# A nanobody against archaeal ribosomal protein uL24

An aspartate sits in a loop just past the end of a helix in uL24, a protein of the archaeal large ribosomal subunit. Its negative charge lies near a pair of leucines, so the nanobody designed against this target meets charged and nonpolar surface side by side. All structures and binding effects described here are computed rather than measured and, however reasonable they look, remain predictions.

Target: MPLTVSKQPRKQRKALYKAPHHKARKLLSAHLDEALLLKYDRRSMTVVVGDTVKVLRGSFKGHTGKVAEVDVKARSVTVEGITNLKADGTKVPRGVDASNLVITKLNLADPYRREKLVKTAKVEDRKELLAELARQGEKDKKALEESRKAEEEEREKKRLEREAEEAEEEEP

Starting nanobody: QVQLVESGGGLVQAEGSLRLSCLVSGDVDFNVLLGWYRQAPGKQREFVARIYNPKATLYADSVRGRFTISKDNSKKTLYLQMGSLQPEDTAVYYCRLRGDEVYWGQGTQVTVSS

A model of the two together, with the target as the first chain:
Amino acid sequence: MPLTVSKQPRKQRKALYKAPHHKARKLLSAHLDEALLLKYDRRSMTVVVGDTVKVLRGSFKGHTGKVAEVDVKARSVTVEGITNLKADGTKVPRGVDASNLVITKLNLADPYRREKLVKTAKVEDRKELLAELARQGEKDKKALEESRKAEEEEREKKRLEREAEEAEEEEP
Amino acid sequence: QVQLVESGGGLVQAEGSLRLSCLVSGDVDFNVLLGWYRQAPGKQREFVARIYNPKATLYADSVRGRFTISKDNSKKTLYLQMGSLQPEDTAVYYCRLRGDEVYWGQGTQVTVSS
Repeated sequence: MPLTVSKQPRKQRKALYKAPHHKARKLLSAHLDEALLLKYDRRSMTVVVGDTVKVLRGSFKGHTGKVAEVDVKARSVTVEGITNLKADGTKVPRGVDASNLVITKLNLADPYRREKLVKTAKVEDRKELLAELARQGEKDKKALEESRKAEEEEREKKRLEREAEEAEEEEP
Repeated sequence: QVQLVESGGGLVQAEGSLRLSCLVSGDVDFNVLLGWYRQAPGKQREFVARIYNPKATLYADSVRGRFTISKDNSKKTLYLQMGSLQPEDTAVYYCRLRGDEVYWGQGTQVTVSS
């Protein structure tokens, strides 16, 4: 016979207060796609730069790209290939609300994230899974460093080009 | 109250087949992550299969191709069709539901004789 649980309001209030309030205030999460959800036994994960996401709704529905920036205060991320066109023709990144995204590939550069994923996957051989994730994580870390270096080089090139143009214009 | 009750276990000869069922009762959403796990004597509980929907399934390497996980939302029942059974598949099999909380069944014994 099922035991009647709640003649006591304290049990009901305890269930209501179990969720940590600080997570929603500090971190930005998105749902995992079905393959990741199954593999890691989780519905969502904190979004980080380098994650691959798919837009689920809106004018960019169906677009897949890597997360370029995460804006926790705005509850949004910027995704490669999603831009606004300014009046002067310049393309700038456009924020996409995290609730409109699903993560399709995780960036594994962060060893803490790898540990968290292994813990929830609940597979027989946690050491083998962790080693597999670490190998992919090194590739992801290298890819992030290369992207950052390429951005730095492009900024420096544009700075030098601007300085050269300004010197030509300032002839006595 | 949520209860998970497994059935369909038993003794079977090697290369035989069994179909496990897990009936879920209580007020719970069945559009959640469901799975089968097993524990052999002296070993840790291990993952066997997970399902989210008919096109979203995952299997342990040791059972891929031999086992099929499925579910019936209207009957709130999770299934595991086990084929080509070997003595190494001998274990207590548990169903698991992961919604807002995690629920386990009490397990059903599967014994595969050589």

Residues are numbered sequentially along each chain, not by an antibody scheme. Every mutation is in the binder, and each variant is made from, and compared with, the best design so far.

## CDR1 and CDR2 along the target helix

The first variant combines Leu33 to Pro in CDR1 with Asn53 to Leu in CDR2. It is far inferior by the score and yields no reliable binding pose. Leu33 originally rests against the target's Leu37, Leu38 and Asp41, while Asn53 hydrogen bonds to target Glu34. Proline constrains the backbone and a leucine side chain cannot hydrogen bond, so either mutation could be responsible.

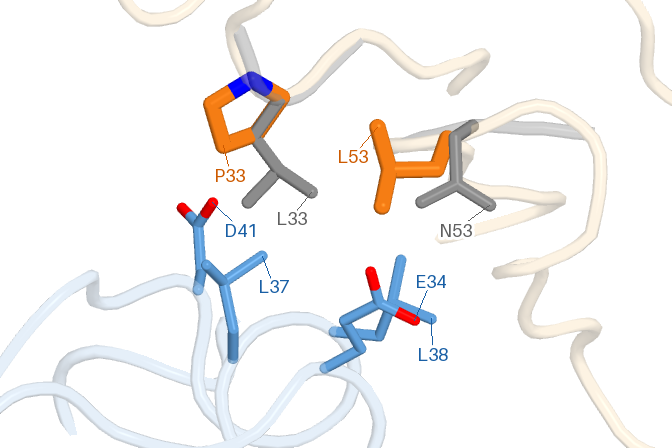
Leu33 to Pro and Asn53 to Leu are overlaid on the earlier pose, with old side chains gray, new ones orange, and target Glu34, Leu37, Leu38 and Asp41 blue. Dashes in these pictures mark polar contacts in a single prediction; the text counts only contacts that most of the models share.

Ala56 to Leu with Thr57 to Val, both in CDR2, has a positive predicted effect, and both are carried forward. Alanine only grazes the target's Glu34 and Leu38, whereas leucine packs against them and neighboring Ala35. Position 57 stays at the fringe of the interface. Elsewhere, binder Arg98 gains a salt bridge to target Asp41, and binder Asn53 loses its hydrogen bond. Fuller coverage of the helix is a plausible explanation, though neither mutation is tested alone.

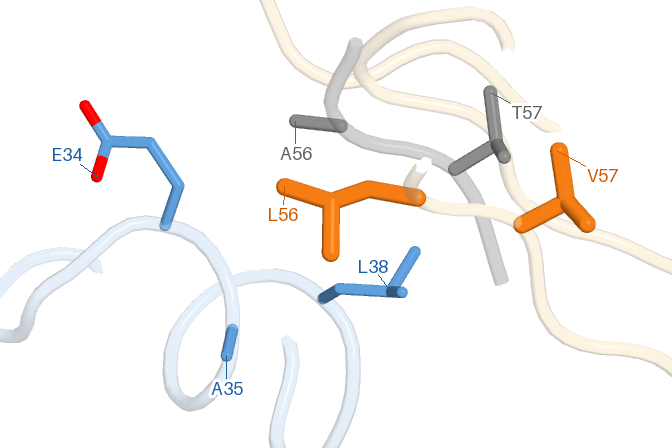
Ala56 to Leu and Thr57 to Val appear beside target Glu34, Ala35 and Leu38.

Arg50 to Gln with Tyr52 to Arg, also in CDR2, is far inferior by the score, with no dependable placement on the target. Arg50 hydrogen bonds to the target backbone at Leu38, Lys39 and Ala121, and Tyr52 lies against target Glu34 and Leu37. Glutamine may be too short for those bonds, while the new arginine brings charge to a partly nonpolar patch.

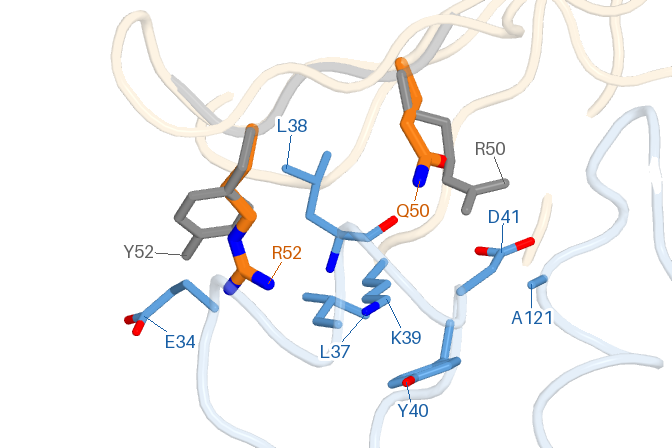
Arg50 to Gln and Tyr52 to Arg are overlaid on the earlier pose near target Glu34, Leu37, Leu38, Lys39 and Ala121.

Tyr52 to Leu alone is superior by the score and joins the best design so far. Leucine keeps the contacts with target Glu34 and Leu37, suggesting that they need neither a ring nor a hydroxyl. The binder's framework also gains contacts: its Tyr37 packs against target Lys122, its Arg38 forms a salt bridge with target Glu124, and its Gln44 hydrogen bonds to target Arg126. Although binder Leu56 loses touch with target Ala35, the smaller residue at 52 may let the whole nanobody settle more favorably.

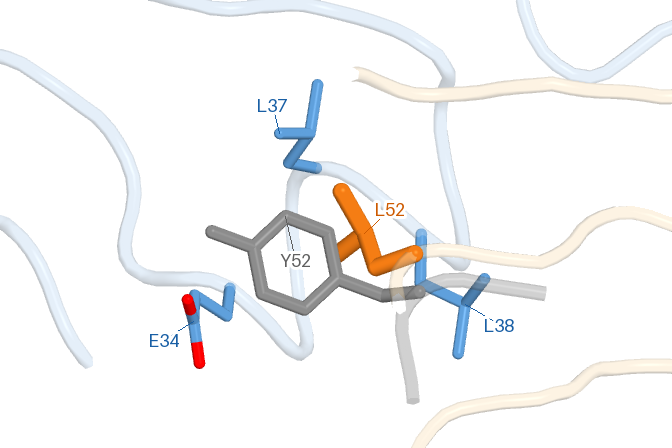
Tyr52 to Leu is shown with target Glu34, Leu37 and Leu38.

## CDR3 and its neighbors at the aspartate loop

For Arg98 to His in CDR3, the predicted effect is strongly negative, and the pose becomes uncertain. Arginine lies against target Asp41 and forms a salt bridge with it. Histidine, shorter, more rigid and mostly uncharged, probably cannot reproduce that arrangement.

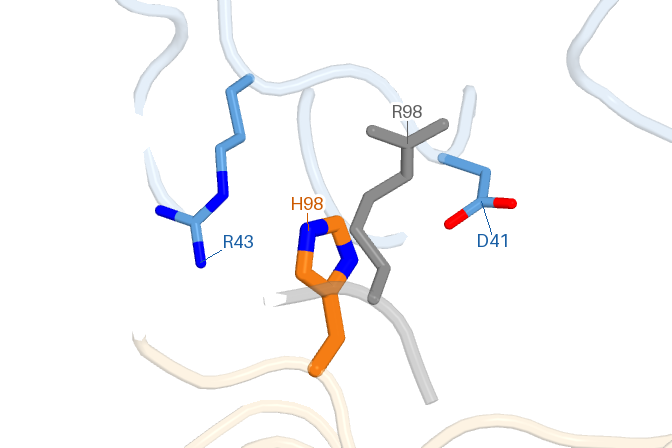
Arg98 to His is shown with target Asp41 and Arg43.

Pairing Arg50 to Ile with Gly99 to Tyr gives a variant far inferior by the score, with no convincing pose. Isoleucine's side chain cannot replace arginine's hydrogen bonds to the target backbone. Gly99, in CDR3, bonds through its own backbone to target Arg43, and a bulky tyrosine could disturb that geometry.

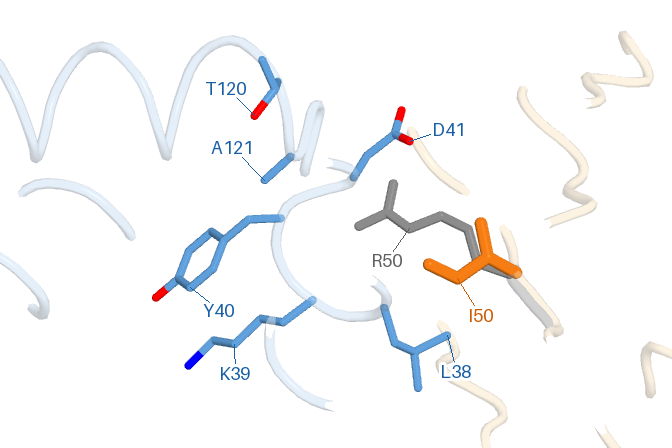
Arg50 to Ile is overlaid on the earlier pose near target Leu38, Lys39 and Ala121.

Leu56 to Val with Gly99 to Lys has a large negative predicted effect. Position 56 shifts its contact from target Glu34 to Leu38. Lys99 only brushes target Arg43, without glycine's hydrogen bond, and framework contacts with target Lys122 and Glu124 are lost. Altered helix packing could contribute, as could placing a positive charge near an arginine.

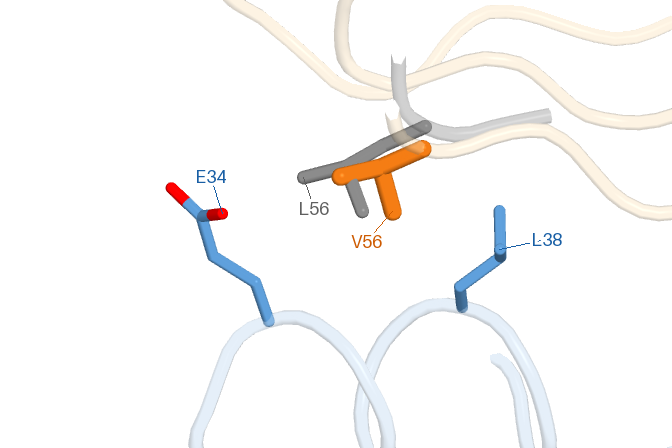
Leu56 to Val appears with target Glu34 and Leu38.

Leu33 to Ile is far inferior by the score. Isoleucine keeps the contact with target Leu37 but loses those with Leu38 and Asp41. Despite new contacts from binder Arg50 and Arg98 to that aspartate, the framework's Gln44 and Phe47 part from target Arg126 and Lys122, respectively. Leucine and isoleucine are isomers, so side-chain shape appears to matter here beyond hydrophobicity.

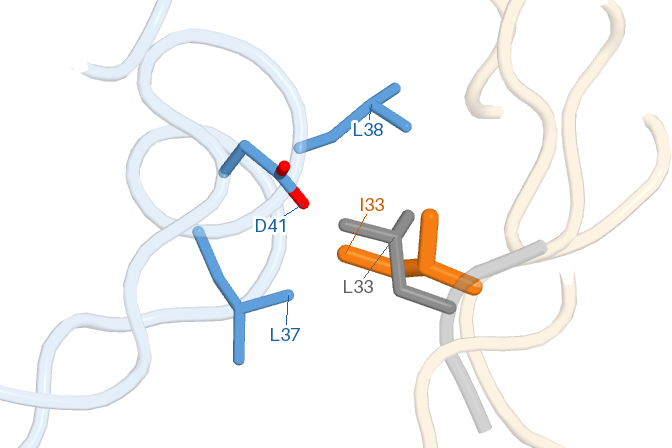
Leu33 to Ile is shown against target Leu37, Leu38 and Asp41.

With Leu56 to Ala and Arg98 to Ser, the predicted effect is about neutral, and neither is kept. Alanine makes only glancing contact with the helix, while serine replaces the salt bridge to target Asp41 with a hydrogen bond. Binder Arg50 adds contacts with target Leu38 and Thr120, and binder Gln44 packs against target Arg126. These gains may offset the losses. In this combination, at least, neither Leu56 nor Arg98 is indispensable.

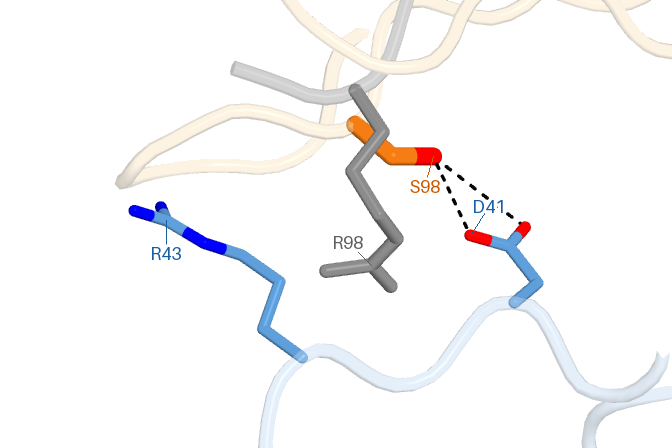
Arg98 to Ser appears beside target Asp41 and Arg43.

Arg96 to Ile, in CDR3, has a strongly negative predicted effect and leaves no trustworthy pose. Arg96 forms its own salt bridge with target Asp41, which a nonpolar side chain cannot do. Because the mutation stands alone, it suggests that binder Arg98 cannot make up for the loss.

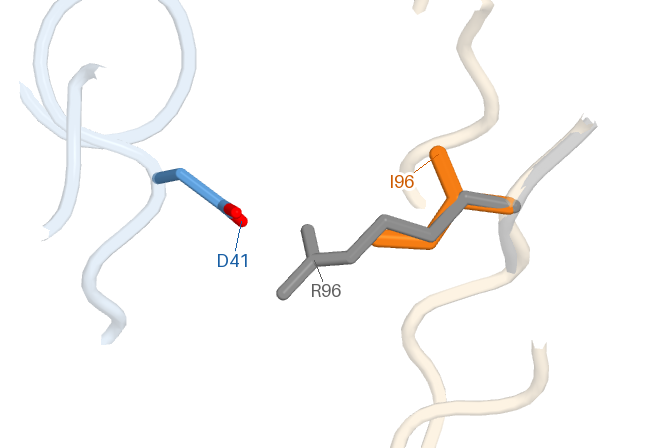
Arg96 to Ile is overlaid on the earlier pose beside target Asp41.

## Across the helix and the adjoining loop

Leu56 to Val, now by itself, is far inferior by the score, and the nanobody cannot be placed reliably. Leucine's contact is with target Glu34. Since the still smaller alanine is tolerated alongside Ser98, lost reach is an incomplete explanation. Valine's branching next to the backbone may suit this part of CDR2 poorly.

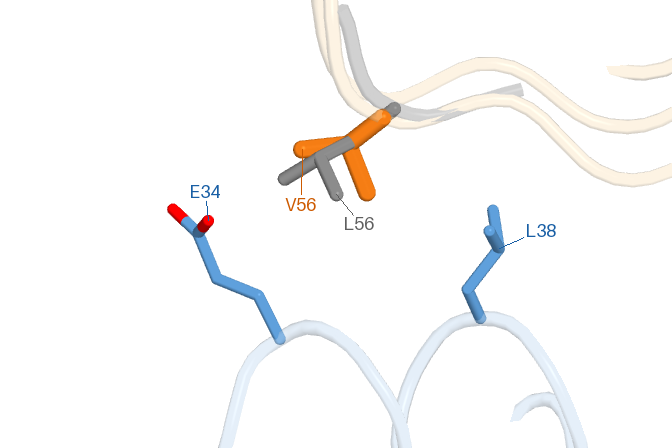
Leu56 to Val is shown near target Glu34 and Leu38.

The predicted effect of Arg50 to Tyr with Arg96 to Lys is strongly negative, with no well-defined pose. Tyrosine is unlikely to match arginine's spread of hydrogen bonds to the target backbone. Lysine preserves the charge facing target Asp41 but lacks the flat guanidinium group that pairs well with a carboxylate. Their separate effects are unknown.

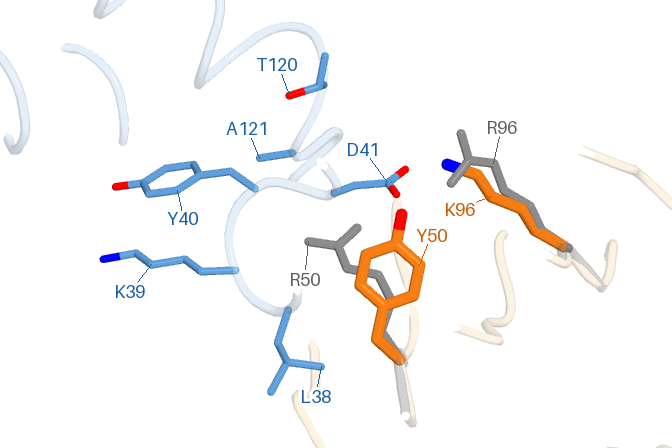
Arg50 to Tyr and Arg96 to Lys are overlaid on the earlier pose near target Leu38, Lys39, Asp41 and Ala121.

Arg50 to Val with Arg96 to Ile is far inferior by the score and also lacks a credible pose. These side chains can supply neither the hydrogen bonds to the target backbone nor the salt bridge to its Asp41. Arg96 to Ile is already damaging alone, so the result says little about valine.

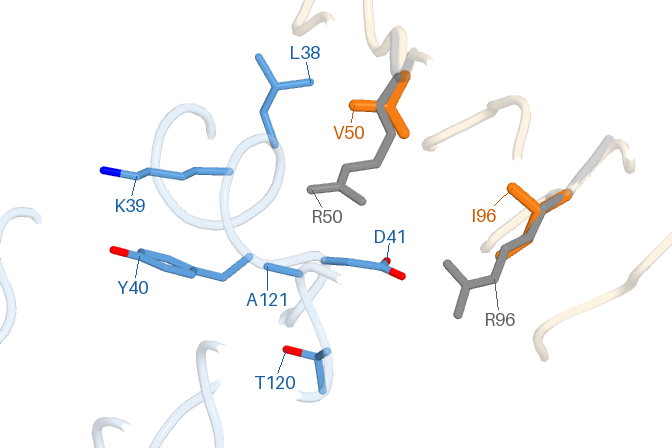
Arg50 to Val and Arg96 to Ile are overlaid on the earlier pose near target Leu38, Lys39, Asp41 and Ala121.

Leu52 to Tyr together with Leu56 to Tyr has a large negative predicted effect. Local packing does not explain it: Tyr52 still meets target Glu34 and Leu37, and Tyr56 meets target Glu34 and Ala35. However, the framework contacts that arrived with Leu52 disappear, and binder Asp61 approaches the like-charged target Glu124. The larger rings may shift how the nanobody sits.

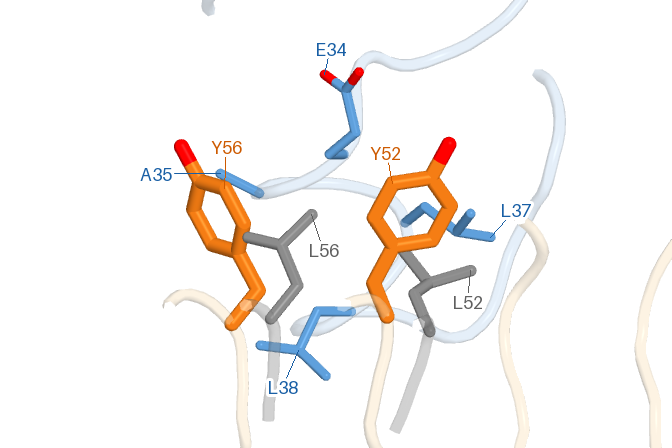
Leu52 to Tyr and Leu56 to Tyr appear with target Glu34, Ala35, Leu37 and Leu38.

A variant carrying Val57 to Thr and Arg98 to Leu is far inferior by the score. Position 57 still only skims target Leu38. Leu98 lies against target Arg42 and Arg43, giving up the salt bridge to Asp41. The same framework contacts disappear, and binder Asp61 again nears target Glu124, though with a backbone hydrogen bond. Losing a polar partner for the target aspartate is a likely cause, but the mutations are not separated.

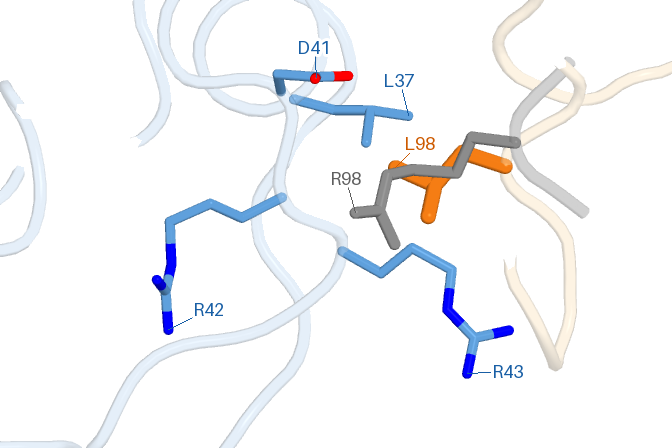
Arg98 to Leu is shown with target Leu37, Asp41, Arg42 and Arg43.

## The whole interface

The best design overall carries Tyr52 to Leu, Ala56 to Leu and Thr57 to Val. It is far superior to the start by the score, and its interface is predicted with moderate confidence.

Final nanobody: QVQLVESGGGLVQAEGSLRLSCLVSGDVDFNVLLGWYRQAPGKQREFVARILNPKLVLYADSVRGRFTISKDNSKKTLYLQMGSLQPEDTAVYYCRLRGDEVYWGQGTQVTVSS

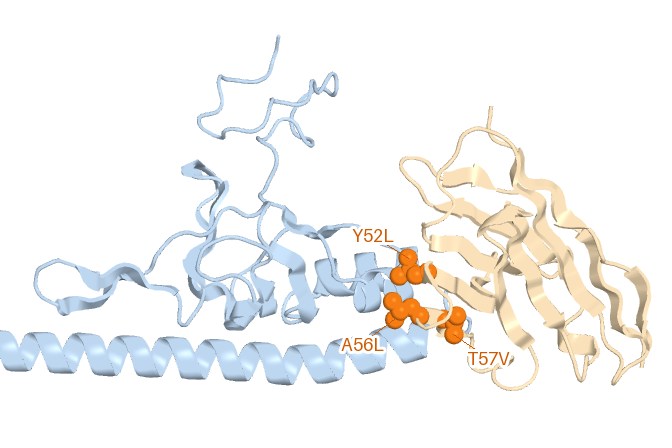
The final complex shows the target in pale blue and the binder in pale orange, with side chains that differ from the start as orange spheres.

The predictions favor a binder that meets target Asp41 with Arg96 and with a suitably shaped polar residue at 98: arginine, or serine when paired with Ala56. They also favor keeping binder Arg50 for the target backbone and binder Gly99 for target Arg43, although both are changed only in pairs. Against the target helix, they favor leucines at binder positions 33, 52 and, less strictly, 56, seated so that the framework reaches the target from Lys122 to Arg126.

The clearest things to avoid in the binder are branching next to the backbone at 33 or 56, isoleucine at 96, histidine at 98 and tyrosine at 52. Even a mutation that preserves its local contacts can lower predicted binding, so the distant framework contacts deserve equal attention.